A binder for this site on ClpS, the bacterial ATP-dependent Clp protease adapter protein, faces a mixed chemical problem. Aromatic and aliphatic side chains lie among acidic and basic ones, spread over strands, loops and helices, so nonpolar surface has to be covered without leaving polar groups buried and unpaired.

Target sequence: MGAPDQDNGFTGQSGVGTRTAPSTRLRLTPPSLWKVILHNDDFTTRDFVVQILTSVFRKPEAEAVRIMMDVHRKGTGVAGIYPYDVADTKVAQVRTLAEAREFPLLCTLEPEA

The starting design was an 83-residue minibinder: MAAEVDALFAEGERKFRGAPRLRRKFRRFHPVWLRHRDKLRAGEFVFRVTMRSIIMMVRVLLRIHRRLRAAGIPEDIENDDTL

Computed backbone of the complex, before any changes:
């Protein structure tokens, strides 16, 4: 029923549903969507960037090449736009893959708005 | 901020003096790092994933420097395959 229920010691009860709440989060008003930004460098290969864009960001190859050329020519390119938790995961995935191949590919977040 | 990150940037300053391409990349992002460090010291919000990405980038640049020196390859050679 909808009445509140008290925990019997250690485990949480389903009535309140507190076990999924990130009570340690300090974010007050997160933006709805976030850009994932790739940054130009002189050591990462163009092919690797296209591979990242197709595999991590699920871009069609033609779009992946266009974004890679934005990074090359403009210094930065938008790899995708996602809710925060997804964008955070994408940056971590790029960092892991770049580090494994010893590429200094910098990947960052910024709010869409 | 962790002392190891300060040590990474100090090592970059020393090691990249004779490596213009690595130094240019390092110098491009050094102010970005300083802004994040200053925000962290002031108790302001910082994106930890961004800080980790910058740390990874500097570690990799130092590894590139070590590999080029070990192989005797000048770091000023251009490669058309790179980003």
């Amino acid at each position: 029923m909808g009445a509140p229920d008290q925990d019997n010691g250690f485990t949480g009860q389903s009535g309140v549903g507190t076990r999924t709440a990130p009570s340690t989060r300090l974010r007050l008003t997160p933006p709805s969507l976030w850009k994932v930004i790739l940054h130009n460098d002189d050591f990462t290969t163009r092919d690797f960037v296209v591979q990242i864009l197709t595999s991590v960001f699920r871009k069609p190859e033609a779009e992946a090449v266009r974004i890679m050329m934005d990074v090359h020519r403009k210094g930065t390119g938008v790899a995708g736009i996602y809710p925060y938790d997804v964008a955070d995961t994408k940056v971590a995935q790029v960092r892991t893959l770049a580090e494994a191949r010893e590429f200094p590919l910098l990947c960052t977040l910024e709010p869409e708005a | 901020m962790a002392a190891e990150v300060d040590a990474l940037f100090a090592e970059g300053e020393r090691k990249f003096r004779g490596a213009p391409r690595l130094r240019r990349k390092f110098r491009r992002f050094h102010p970005v790092w300083l802004r994040h460090r200053d925000k962290l010291r002031a108790g302001e919000f910082v994106f930890r994933v961004t800080m980790r990405s910058i740390i990874m980038m500097v570690r990799v640049l130092l590894r590139i420097h070590r590999r080029l020196r070990a192989a005797g390859i000048p770091e000023d050679i251009e490669n058309d395959d790179t980003l």

All structures and binding outcomes described here came from computational prediction, and none was measured. Each variant was made from, and compared with, the best design at that point, called the parent.

## F29L

F29L, in the binder's second helix, came out far behind in the prediction. Phe29 had rested against target His39 and Leu106, whereas leucine only grazed Leu106. Binder Phe47 also lost contact with target Tyr84. The smaller side chain probably could not cover the surface that the aromatic ring had spanned, and the starting design remained the parent.

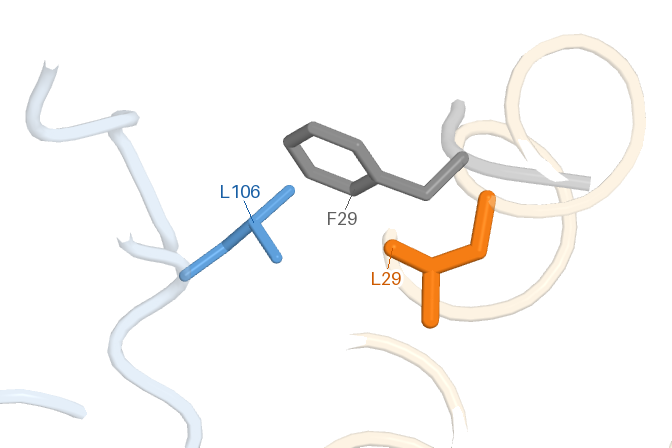
F29L near target Leu106, with the old binder laid onto the new pose, the old side chain in gray, the new one in orange and the target in blue. Throughout, dashed lines are the polar contacts of just the one model drawn; only those that persist from model to model count as bonds in the text.

## F47P

Predicted binding was improved by F47P, in the loop before the binder's third helix. Proline kept phenylalanine's contacts with target Trp34 and Tyr84 and added Leu109. Elsewhere, binder Phe45 reached target Trp34, and binder Arg28 formed hydrogen bonds to the backbone of target Asn40 and Gly75. Proline restricts the backbone and sits well against aromatic rings, so it may have settled the loop into a better fit. This variant became the parent.

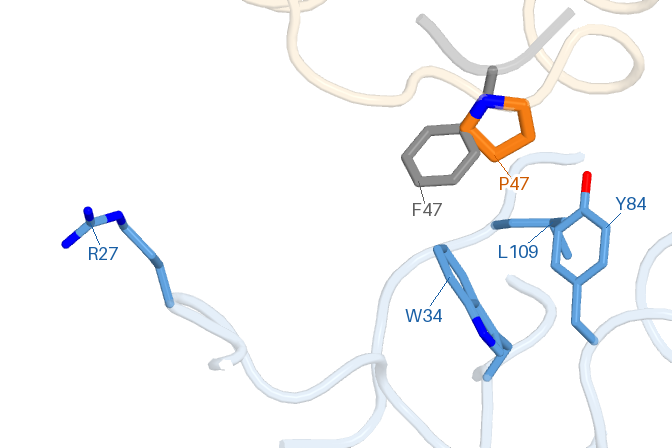
F47P with target Arg27, Trp34, Tyr84 and Leu109.

## D80S

D80S, in the binder's C-terminal tail, left predicted binding essentially unchanged. Aspartate and serine each made only glancing contact with target Arg46, which suggests that the negative charge had contributed little despite the arginine nearby. The mutation was not kept.

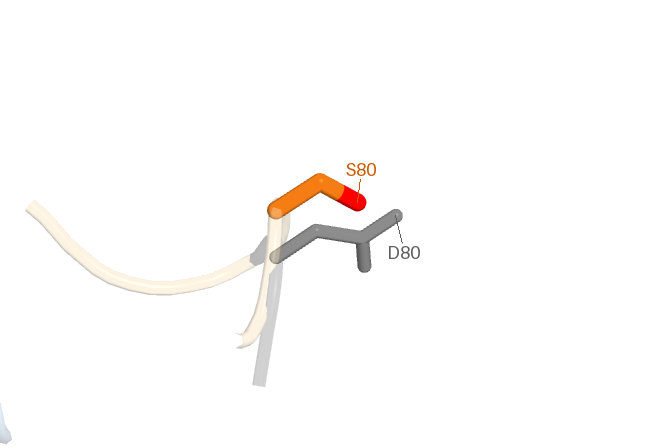
D80S, with no target residue close enough to be drawn.

## S53W

With S53W, in the binder's third helix, predicted binding was sharply reduced. Ser53 had formed a hydrogen bond to the backbone of target Cys107. The tryptophan variant could not be placed reliably on the target, so its contacts could not be interpreted. Replacing a small hydroxyl-bearing side chain with a bulky ring so near the target backbone was a plausible cause. Serine stayed.

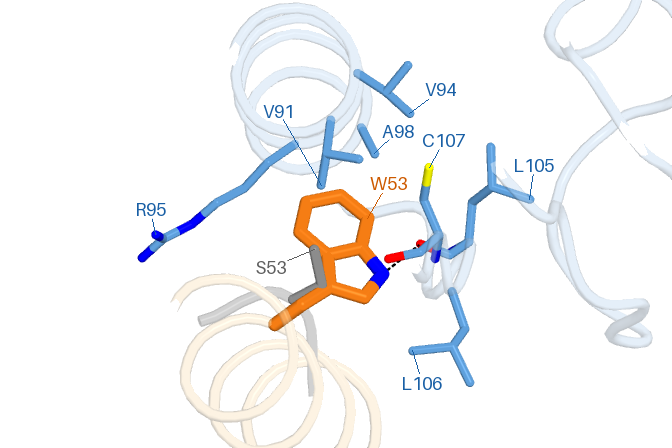
S53W with target Val91, Val94, Arg95, Ala98, Leu105, Leu106 and Cys107.

## V49A

V49A, early in the third helix, came out level with the parent in the prediction. Valine had touched target Asp88, Val91, Ala92 and Leu109, of which alanine retained Asp88 and Val91. The hydrogen bond from binder Arg28 to target Asn40 also disappeared. The extra reach of valine seemed dispensable, but the parent was retained.

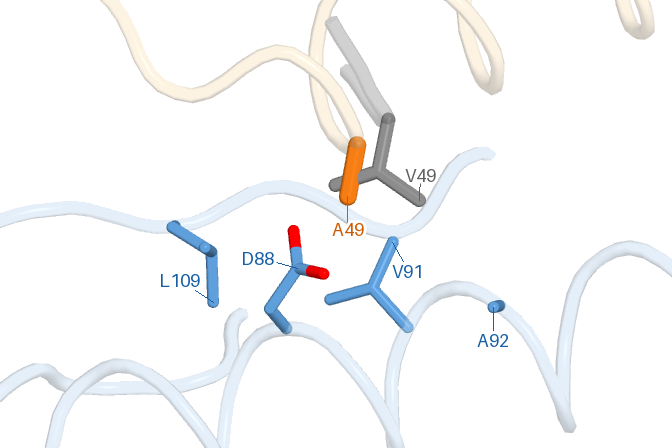
V49A with target Asp88, Val91, Ala92 and Leu109.

## V60A

Further along that helix, V60A made no appreciable difference to predicted binding. Valine had lain across target Glu102, Phe103 and Pro104, while alanine reached only Pro104. Binder Arg28 again lost its bond to target Asn40, but binder Arg63 gained contact with target Glu102, perhaps compensating. The mutation was not carried forward.

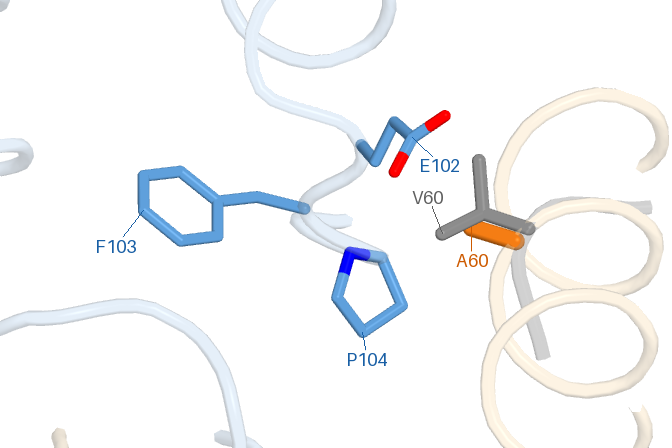
V60A with target Glu102, Phe103 and Pro104.

## R67K

Predicted binding held steady with R67K, also in the third helix. Lysine preserved arginine's salt bridge with target Glu102, suggesting that either positive group could serve. Binder Ile64 lost contact with target Pro104 at no evident cost, and the parent stayed as it was.

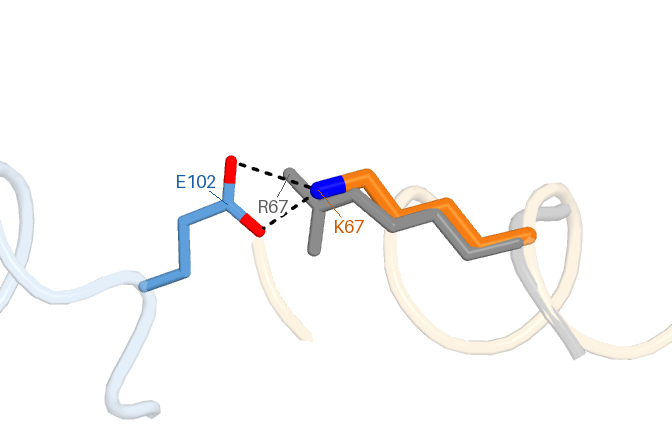
R67K with target Glu102.

## M57A

M57A, in the middle of the third helix, came out ahead in the prediction. Alanine touched target Pro104 and Leu106, just as methionine had, but the neighboring helix changed partners. Binder Val32 gained target His39 and Leu106, while binder Phe29 lost His39 and binder Arg28 lost its bonds to target Asn40 and Gly75. Removing a long, flexible side chain may have let the helices seat more comfortably. The new parent carried F47P+M57A.

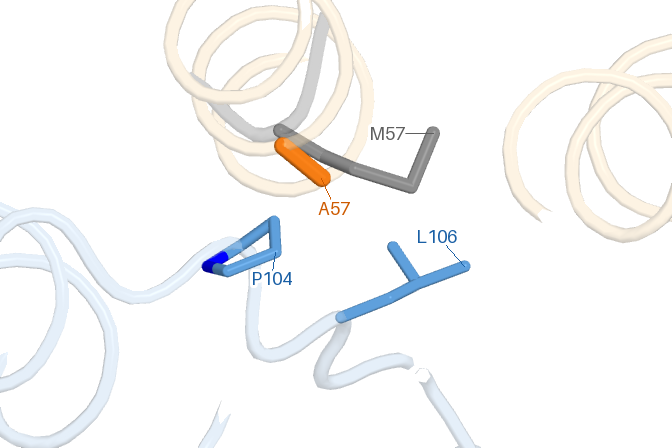
M57A with target Pro104 and Leu106.

## K25T

K25T, in the second helix, improved predicted binding. Lysine had lain along target Asp41, Asp42 and Phe43, forming a salt bridge with Asp42. Threonine still touched Asp41 and Phe43, and it hydrogen-bonded to both the backbone and the side chain of Asp42. Binder Arg28 gained contact with target Asn40, and binder Phe29 with target Asp41 and Pro104, although binder Thr82 lost its bond to the Asp42 backbone.

A short hydroxyl-bearing side chain probably suited this loop better than a mobile charge, since exposed salt bridges often contribute little. The parent now carried F47P+M57A+K25T.

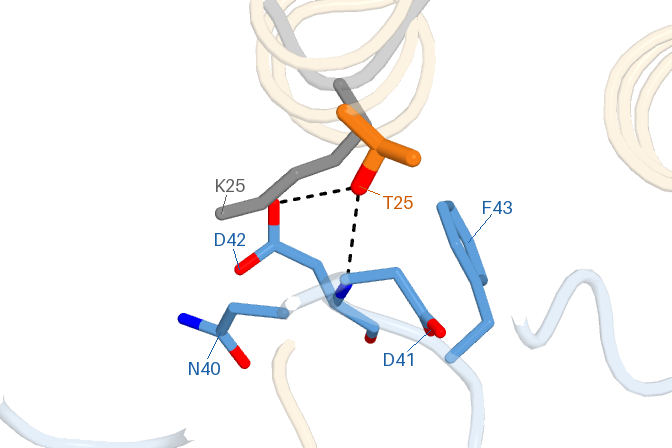
K25T with target Asn40, Asp41, Asp42 and Phe43.

## V32I

The prediction put V32I, in the second helix, on a par with the parent. Isoleucine met target His39 and Leu106 as valine had, while binder Phe29 lost contact with target Pro104. The added carbon found no new partner, and valine was kept.

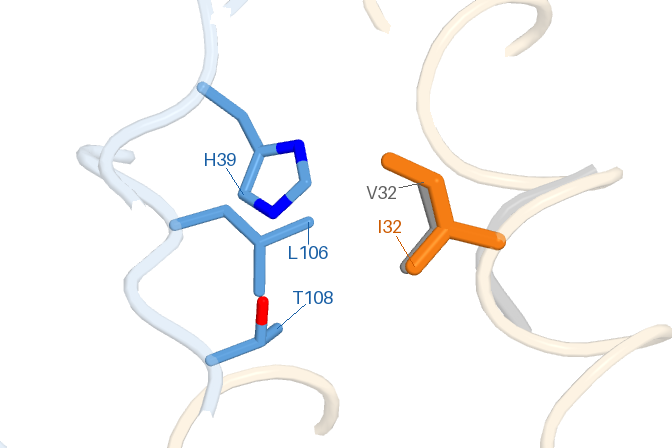
V32I with target His39, Leu106 and Thr108.

## S53W in a later parent

Introduced into the third helix of the updated parent, S53W fell far behind in the prediction. This time tryptophan lay against target Val91, Val94, Arg95, Leu105, Leu106 and Cys107, with a hydrogen bond to the Leu105 backbone in place of serine's bond to Cys107. However, binder Thr50 lost its bond to the backbone of target Leu109, and binder Ile54 and Ala57 both came away from target Leu106. The ring apparently made its own contacts by wedging its neighbors off the strand. Serine was again retained.

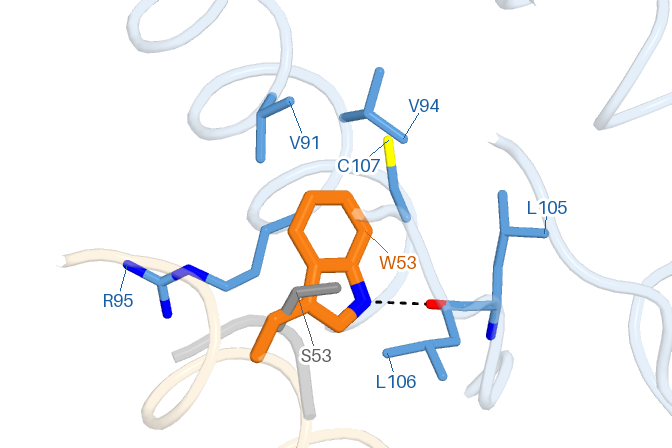
S53W with target Val91, Val94, Arg95, Leu105, Leu106 and Cys107.

## L83K

At the binder's C-terminus, L83K left predicted binding about the same. Leucine had nestled among target Asn40, Val49, Met68 and Val71, its backbone hydrogen-bonded to target Thr44 and His72. Lysine made no consistent contact. Binder Asp81 also lost its backbone bond to target Arg46, and binder Thr82 its contacts with target Asp42 and Phe43. The contacts did not explain why so much could be lost without a penalty. The mutation was not adopted.

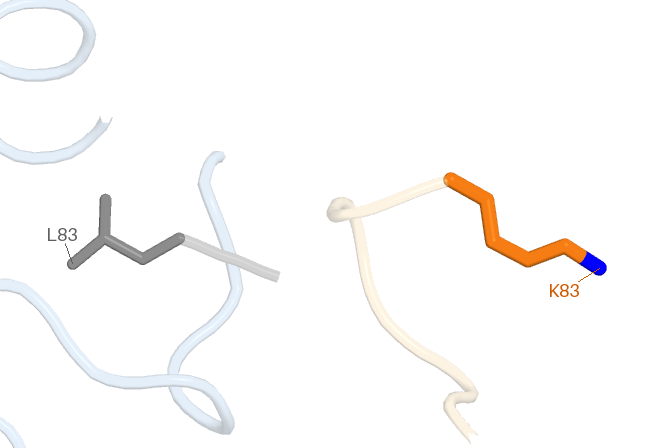
L83K, with the old binder laid onto the new pose and no target residue near enough to be drawn.

## F45R

F45R, in the loop before the third helix, came out neither ahead nor behind in the prediction. Phenylalanine had leaned on target Trp34 and Tyr84, whereas arginine found no lasting partner. Binder Pro47 may have covered those rings well enough alone. The parent kept its phenylalanine.

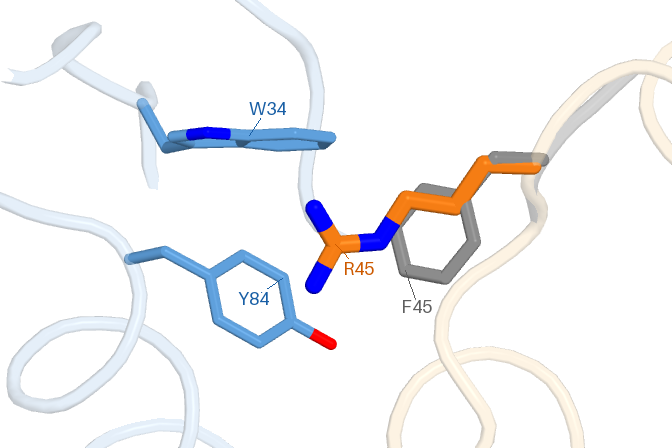
F45R with target Trp34 and Tyr84.

## F26L

Predicted binding was unchanged by F26L, in the second helix. Neither side chain engaged the target consistently. Binder Arg21, Phe45 and Ile64 gained contact with target Asp42, Pro4 and Pro104, respectively, while binder Thr25 lost target Phe43 and binder Phe29 lost target Pro104. These shifts seemed minor or offsetting, and the variant was set aside.

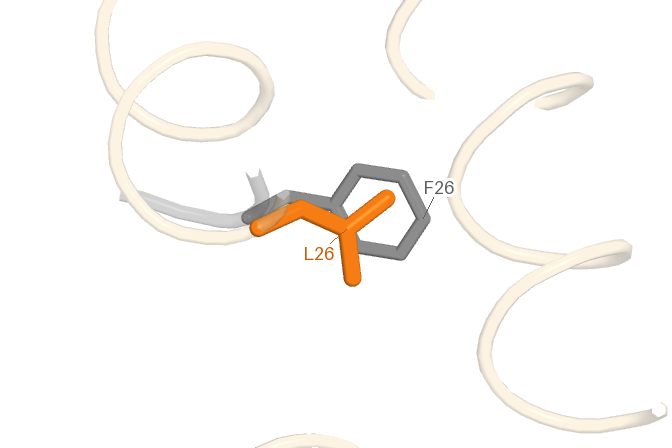
F26L, with no target residue within drawing distance.

## L83V

L83V, at the end of the tail, roughly matched the parent in the prediction. Valine preserved leucine's backbone bonds to target Thr44 and His72 and its nonpolar contacts with target Val49, Met68 and Val71. The backbone of binder Asp80 gained a bond to target Arg46. A smaller nonpolar residue thus appeared to fit without advantage, and leucine stayed.

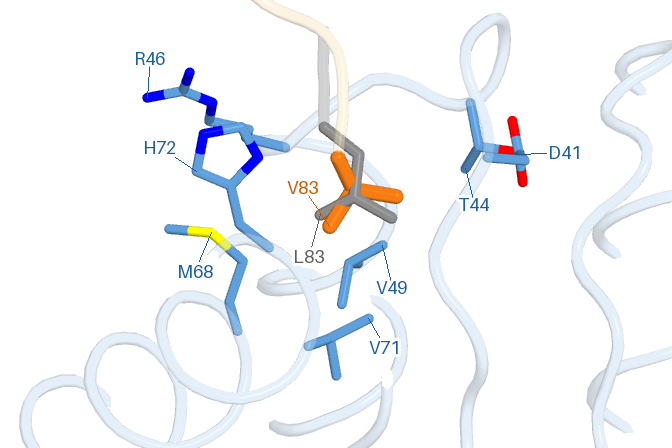
L83V with target Asp41, Thr44, Arg46, Val49, Met68, Val71 and His72.

## L22E

With L22E, in the second helix, predicted binding stayed level. Glutamate touched target Phe43 as leucine had, possibly through its methylene groups. Binder Leu61 lost target Pro104 as binder Ile64 gained it, binder Arg21 reached target Asp42, and the backbone of binder Asp80 bonded to target Arg46. The charge was tolerated but not carried forward.

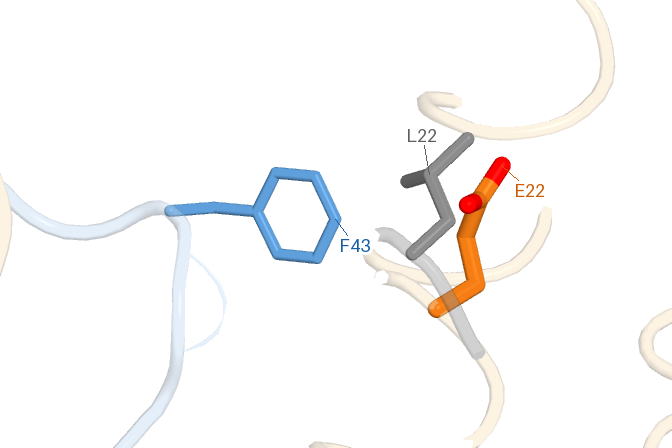
L22E with target Phe43.

## L83F

L83F, at the C-terminus, had no clear effect on predicted binding. Phenylalanine kept leucine's contacts and backbone bonds and also pressed against target Thr44, His72 and Leu105, while binder Phe29 lost target Pro104. With lysine and valine also neutral, the prediction appeared insensitive to how this pocket was filled. The parent was retained.

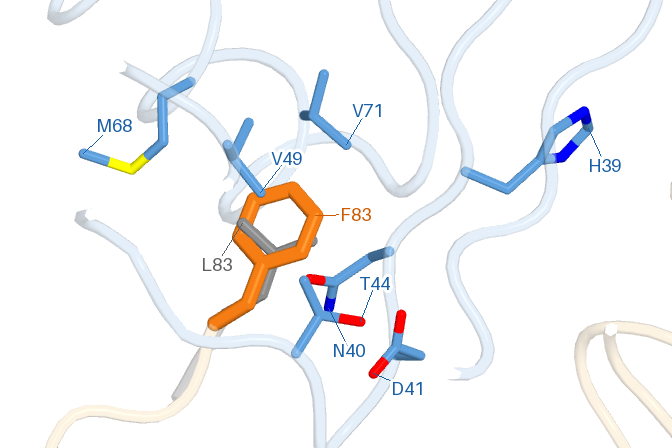
L83F with target His39, Asn40, Asp41, Thr44, Val49, Met68 and Val71.

## The final design and the target's preferences

The best design carried F47P+M57A+K25T. It came out far ahead of the starting design in the prediction, with a confidently modelled interface.

Final sequence: MAAEVDALFAEGERKFRGAPRLRRTFRRFHPVWLRHRDKLRAGEFVPRVTMRSIIMAVRVLLRIHRRLRAAGIPEDIENDDTL

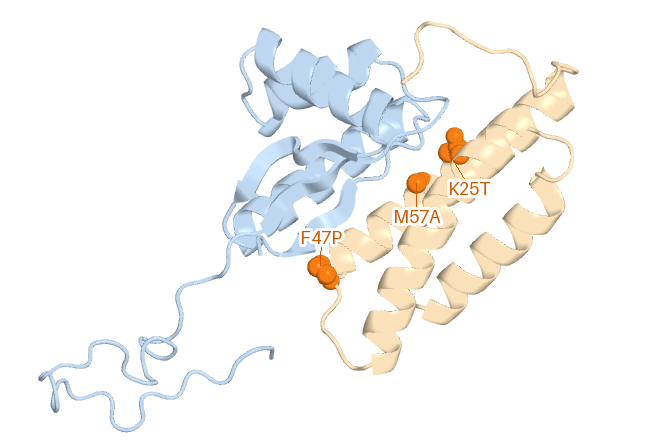
The whole final complex, with the target in pale blue, the binder in pale orange and the side chains that differ from the start as orange spheres.

The predictions favored a close fit along the target's Pro104 to Leu109 segment. On the binder, that meant a small hydrogen-bonding residue at position 53, a small nonpolar one at 57 and an aromatic ring at 29. On either side, they favored threonine at binder position 25, bonded to target Asp42, and proline at binder position 47, against target Trp34, Tyr84 and Leu109.

Binder positions 22, 26, 32, 45, 49, 60, 67, 80 and 83 tolerated the individual mutations tried, although only positive residues were compared at 67. The changes to avoid were replacing the ring at 29 with leucine and crowding position 53 with tryptophan. Overall, the predictions favored side chains that let their neighbors reach the target, and extra contacts from one larger residue were no guarantee of a gain.